# Mutations in a minibinder designed against an Mth938-like protein

The target was an Mth938-like domain-containing protein from an unclassified Kangiella.

Target sequence: MNSYDNSKIIINGVSYSEPIAINGEKIITNSAIPAIKDMSIKDLKSLGFSDYEVVLLGTGNTLEFPDWELVEEAQCLGTPLEIMNTGAACRTFAILAGEGRKVLAILQP

Starting binder sequence: SREELRERALKRVLDWIDALIEAFKDNPEAVEKLRKIREIVIENPHLIYFVGSVIRFLIVNYEDREEAERVISQFYDKISN

All structures and binding outcomes described here were computed rather than measured.

1. Evaluation of L47A with E67Q suggested essentially unchanged binding. Binder L47, in helix 3, had rested against target W68, whereas alanine only grazed W68 and E72. In helix 4, residue 67 kept a marginal contact with target N85 and lost one with L63. The leucine's packing therefore seemed dispensable, although new backbone hydrogen bonds from binder I48 and F50 to target E72 may have compensated. The starting design remained the incumbent.

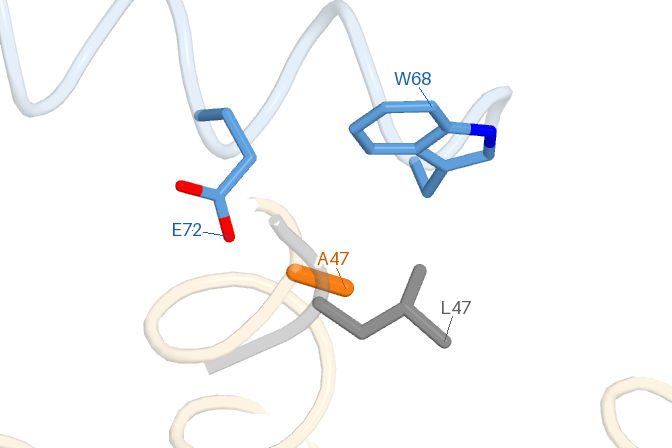
L47A beside target W68 and E72, with the old side chain in gray, the new one in orange and target residues in blue. Only one of the repeated predictions is pictured each time, with dashes for its possible hydrogen bonds; some don't hold up in repeat predictions, and the text doesn't count them.

2. According to the model, Y49V likely diminished binding greatly. The helix 3 tyrosine had lain against target E72 and Q75, with a backbone hydrogen bond to E72. Valine touched target V71 and Q75 but lost E72, suggesting that a short, branched side chain could not cover this stretch of the target helix. The variant was discarded.

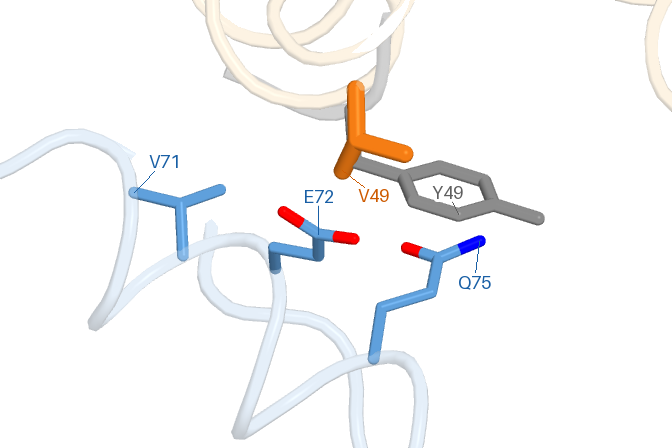
Y49V with target V71, E72 and Q75.

3. The variant carrying L5M and N61D was predicted to be affinity-enhancing and became the incumbent. Residue 5, in helix 1, had no stable target contact before or after. In helix 3, D61 brushed target M84 and A88, which asparagine had not, and binder R56 added packing to its salt bridge with target E82. These small changes did not clearly explain the gain, and neither mutation could be credited alone.

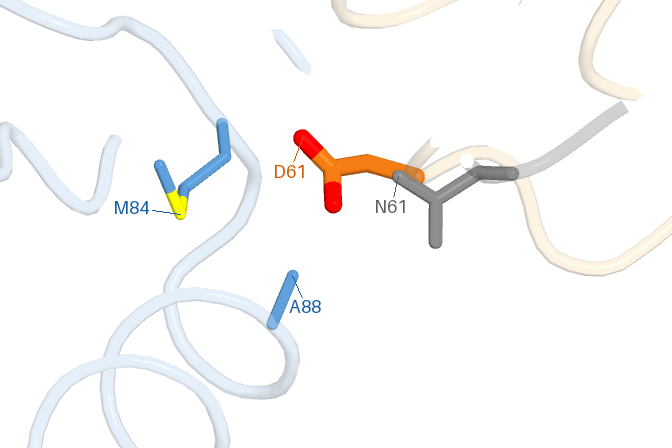
N61D with target M84 and A88.

4. The F75H variant was predicted to engage the target far less strongly than the incumbent did. Both rings at this helix 4 position met target F65, but histidine is smaller and more polar, and was probably a poorer partner for an exposed phenyl ring. New contacts elsewhere, including a salt bridge from binder K78 to target D67, did not rescue the variant, and F75 was retained.

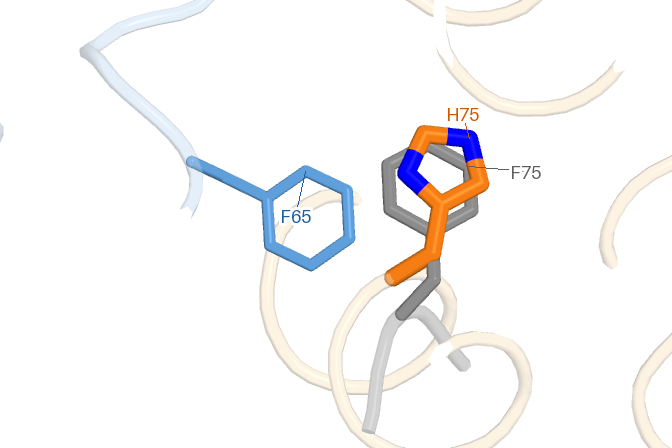
F75H against target F65.

5. Evaluation of L47N with F75I suggested much poorer binding. N47 lost the leucine's contact with target W68, I75 scarcely reached target F65, and binder F50 came away from target W68 and V71. Isoleucine is hydrophobic but lacks a flat ring, so shape may have mattered at position 75, although the accompanying asparagine prevented a clean attribution. Neither mutation was kept.

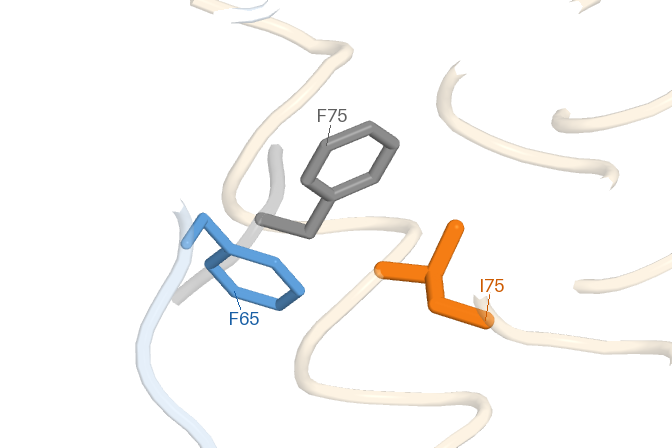
F75I near target F65.

6. The model indicated that Y49R, F50H and F75S together likely diminished binding severely. In the incumbent, Y49 covered target E72 and Q75, F50 lay against target F65, W68 and V71, and F75 also met F65. The variant could not be placed reliably, so its contacts were unknown. Making these aromatic positions charged or polar plausibly removed much of the hydrophobic interface, and the incumbent stood.

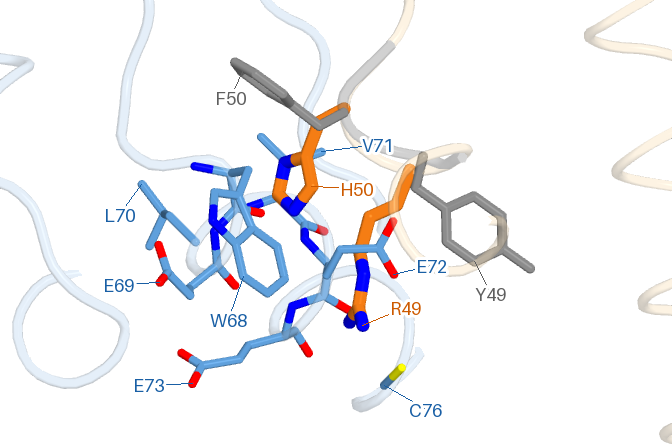
Y49R and F50H laid onto the earlier design's pose, near target W68, V71 and E72.

7. The combination of R6N, F75S and K78F was predicted to be strongly affinity-lowering. Binder R6, in helix 1, had formed a salt bridge with target E72, while F75 and K78 had both leaned on target F65. No dependable binding mode emerged. A phenylalanine at 78 apparently could not offset the loss of the charge at 6 and the ring at 75, and the variant was dropped.

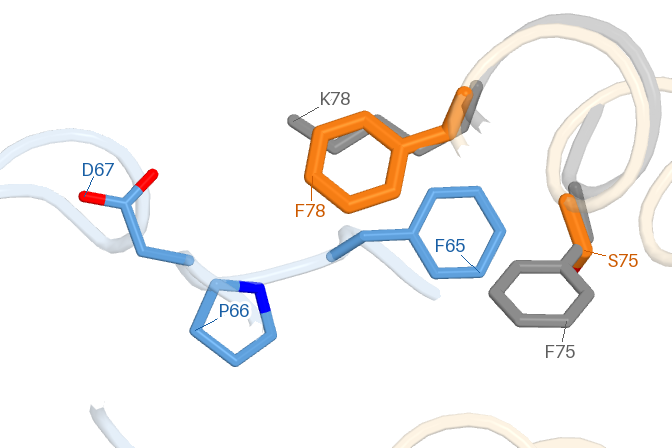
K78F and F75S laid onto the earlier design's pose, near target F65, P66 and D67.

8. The S53T variant was expected to engage the target about as strongly as the incumbent. Serine, in helix 3, had touched target I83. Threonine also reached target V71 and hydrogen-bonded to the backbone of L81 and I83, while binder E67 lost a hydrogen bond to target N85. The site evidently had room for an extra methyl group, but the added contacts brought no net gain, and serine stayed.

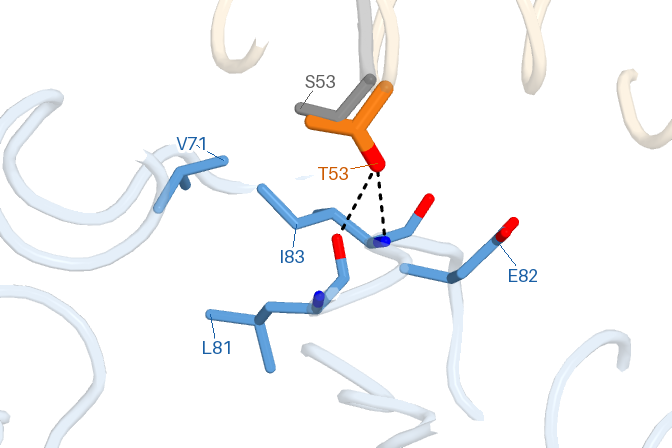
S53T with target V71, L81, E82 and I83.

9. Evaluation of L47M suggested far poorer binding. Methionine did not hold the leucine's contact with target W68, and the binder shifted. Binder R6 and Y49 moved onto W68 and R2 paired with target E72, while Y49, R56 and F57 lost their packing against target Q75, E82 and M84, respectively. Since alanine had been tolerated, the displacement seemed a likelier cause than the missing leucine contact. The mutation was rejected.

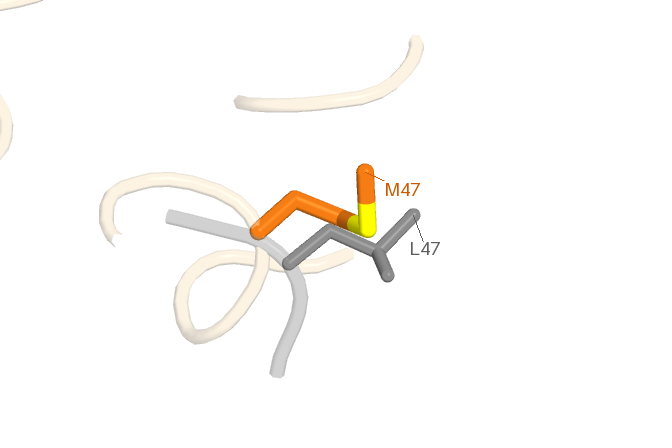
L47M, with the old binder laid onto the new pose and no target residue close enough to be drawn.

10. According to the model, F75H with K78V likely diminished binding sharply. Both helix 4 positions still touched target F65, so the contacts offered little explanation. F75H alone had already produced a large predicted loss, and a nonpolar valine nearby did not repair it. The incumbent was unchanged.

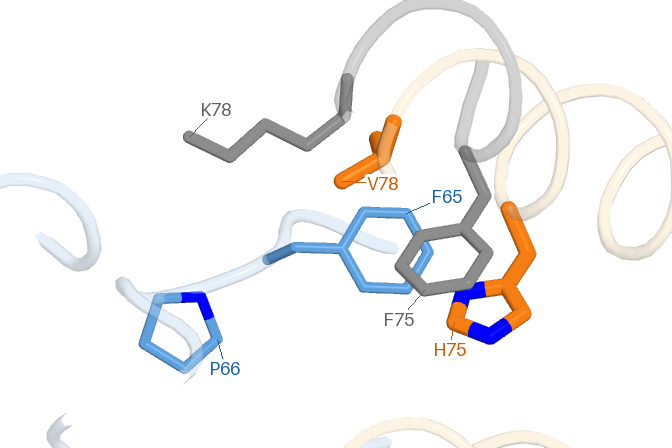
F75H and K78V beside target F65 and P66.

11. Variant H46R was predicted to be affinity-lowering. Arginine, like histidine, lay against target W68 from helix 3, leaving no obvious missing contact. A compact ring may have fitted the tryptophan better than a long, flexible cation, and H46 was kept.

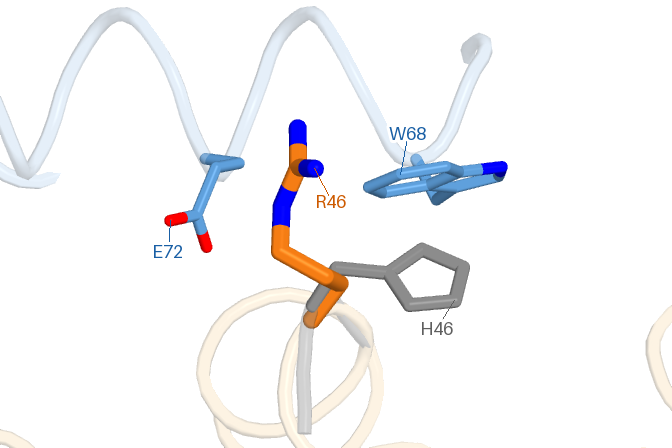
H46R with target W68 and E72.

12. The variant combining D61N, E63D and V71M was predicted to engage the target less strongly than the incumbent. N61 gave up the light contacts with target M84 and A88. Shortening the binder's loop residue E63 to aspartate removed its salt bridge with target R91, presumably through lack of reach. Binder M71, in helix 4, met target L63 as valine had, and binder Q74 gained a hydrogen bond to that residue's backbone. The lost salt bridge was a plausible but unisolated cause, and the variant was set aside.

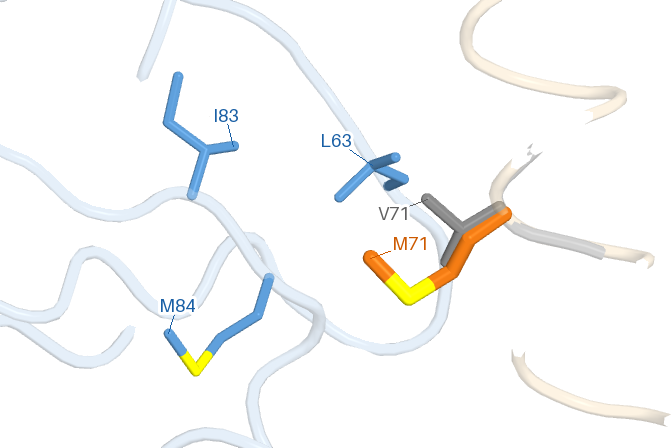
V71M near target L63, I83 and M84, with the old binder laid onto the new pose.

13. Evaluation of R6L, L47K and R56N together suggested much poorer binding. K47 still lay against target W68, but L6 and N56 had no lasting target contacts, leaving the salt bridges to target E72 and E82 broken. These glutamates probably favored positively charged partners, although the lysine may also have contributed to the loss. None of the mutations was carried forward.

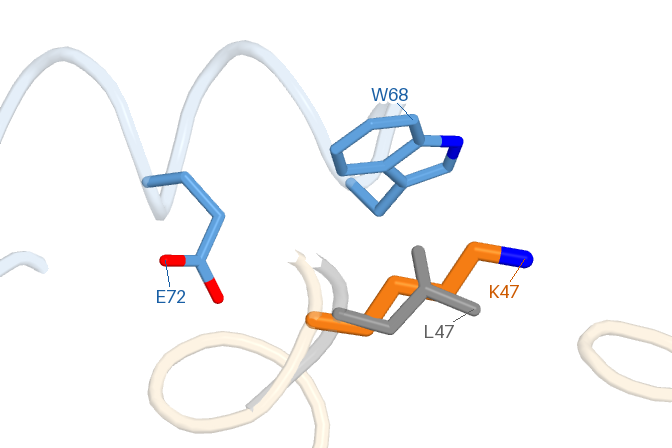
L47K with target W68 and E72.

14. The model indicated that F75N likely diminished binding greatly. Asparagine still touched target F65, but binder S53, R56 and F57 lost their packing against target I83, E82 and M84, and new hydrogen bonds elsewhere did not compensate. As with histidine, mere contact with F65 appeared insufficient without a large nonpolar ring. Phenylalanine remained in place.

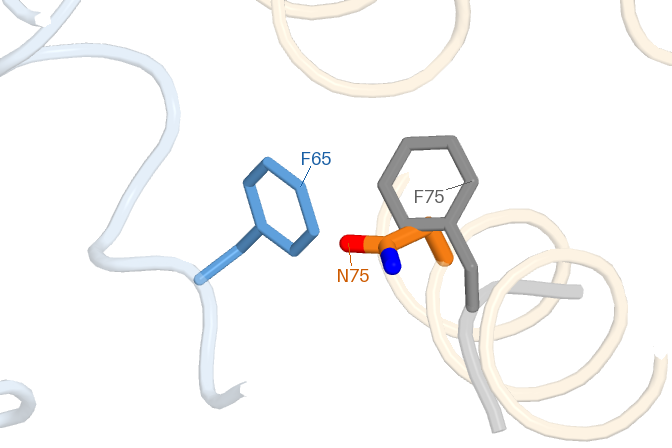
F75N against target F65.

15. Variant F57Y was predicted to be affinity-enhancing and became the incumbent. The helix 3 ring kept its contacts with target L63 and M84, and tyrosine added a hydrogen bond to target N85. Binder E63 also replaced E67 as a hydrogen-bonding partner of N85. Tyrosine probably suited this site because its hydroxyl could reach a polar residue bordering the hydrophobic patch without sacrificing the ring's packing.

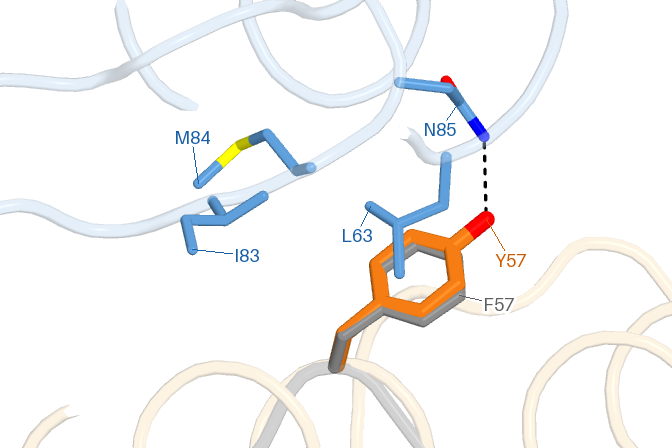
F57Y with target L63, I83, M84 and N85.

16. The H46K variant was expected to engage the target less strongly than the incumbent. Lysine preserved contact with target W68, but binder Y57 lost target L63 and its hydrogen bond to N85, and D61 left target A88. Binder S53 and V54 gained contacts with target I83, suggesting a small rearrangement along helix 3. Like arginine, lysine seemed a poor substitute for the ring, and histidine was retained.

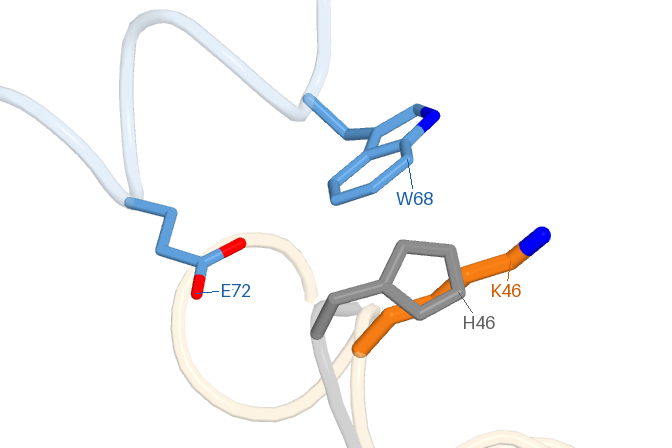
H46K with target W68 and E72.

17. Evaluation of S53V, R56K and Q74R together suggested better binding, and this variant became the incumbent. V53 contacted target V71 as well as I83, placing a nonpolar group between hydrophobic residues, and K56 preserved the salt bridge to target E82. In helix 4, R74 kept the glutamine's contact with target F65 while adding a salt bridge to E64 and a hydrogen bond to the L63 backbone. Binder D61 and V71 also settled against target M84 and F65, respectively. The arginine offered an attractive explanation, but no variant isolated it.

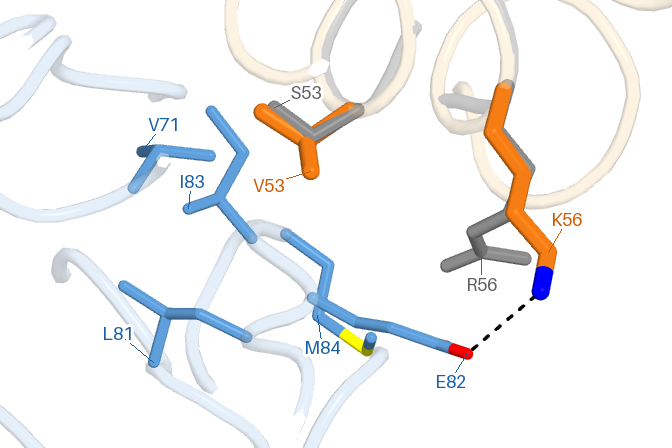
S53V and R56K with target V71, L81, E82, I83 and M84.

18. According to the model, R6Q, V54A and R74K together likely diminished binding severely. In the incumbent, R6 paired with target E72, V54 in helix 3 rested on target F65, and R74 engaged target L63, E64 and F65. No trustworthy placement was obtained for the variant. Neutralizing R6, trimming V54 and removing the guanidinium group at 74 could each have contributed, and all were discarded.

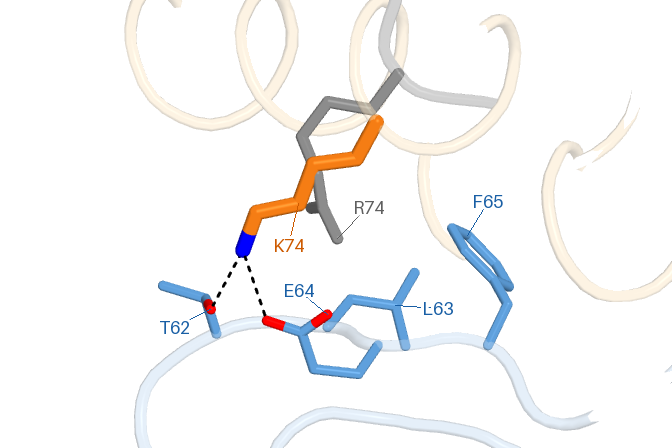
R74K near target T62, L63, E64 and F65.

19. Variant V60F was predicted to be affinity-preserving. Neither side chain at this helix 3 position made persistent contact with the target, so the larger ring apparently had nothing to engage. Binder D61 lost its packing against target M84 without evident cost, and the incumbent was kept.

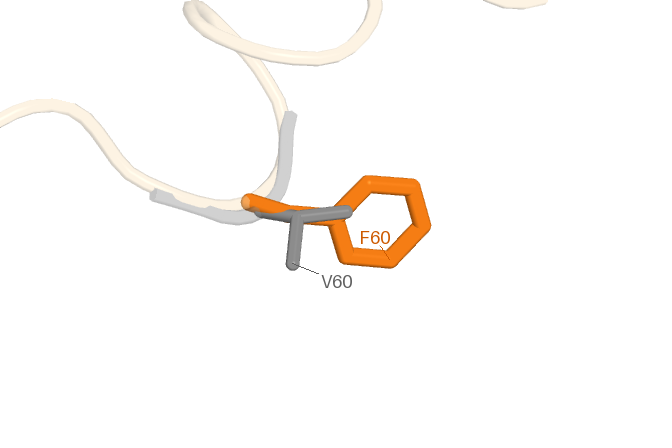
V60F, with no target residue close enough to be drawn.

The best design overall was that of variant 17, which carried L5M, S53V, R56K, F57Y, N61D and Q74R and was predicted to bind far better than the starting design, with a confidently modelled interface.

Final binder sequence: SREEMRERALKRVLDWIDALIEAFKDNPEAVEKLRKIREIVIENPHLIYFVGVVIKYLIVDYEDREEAERVISRFYDKISN

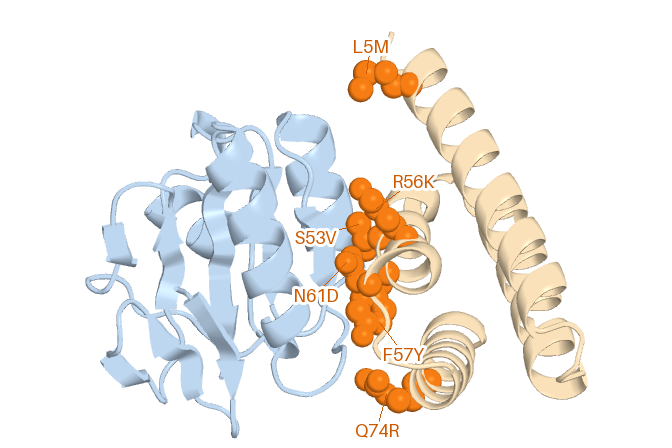
The final complex, with the target in pale blue, the binder in pale orange and side chains that differ from the start as orange spheres.

The predictions favored a hydrophobic center built around target F65, which binder F50, V54, V71, R74, F75 and K78 surrounded. Phenylalanine at 75 had the strongest support, since every variant replacing it fared far worse. Along the target helix, the predictions favored tyrosine over valine at binder position 49, and histidine over arginine or lysine at 46. Position 47 tolerated leucine or alanine, but not methionine. Tyrosine at 57 combined hydrophobic packing with a hydrogen bond to target N85, while small side chains at 53, including valine, fitted against target I83.

Around this center, the favored designs matched the target's charges, with binder R6 against target E72, arginine or lysine at 56 against E82, R74 against E64, and binder E63 against target R91. These preferences were less certain because they came from combined mutations. On the modelled evidence, a binder should avoid polar replacements for its central aromatic rings, preserve the charge and reach of its salt-bridging residues, and not rely on extra hydrogen bonds to make up for lost hydrophobic packing.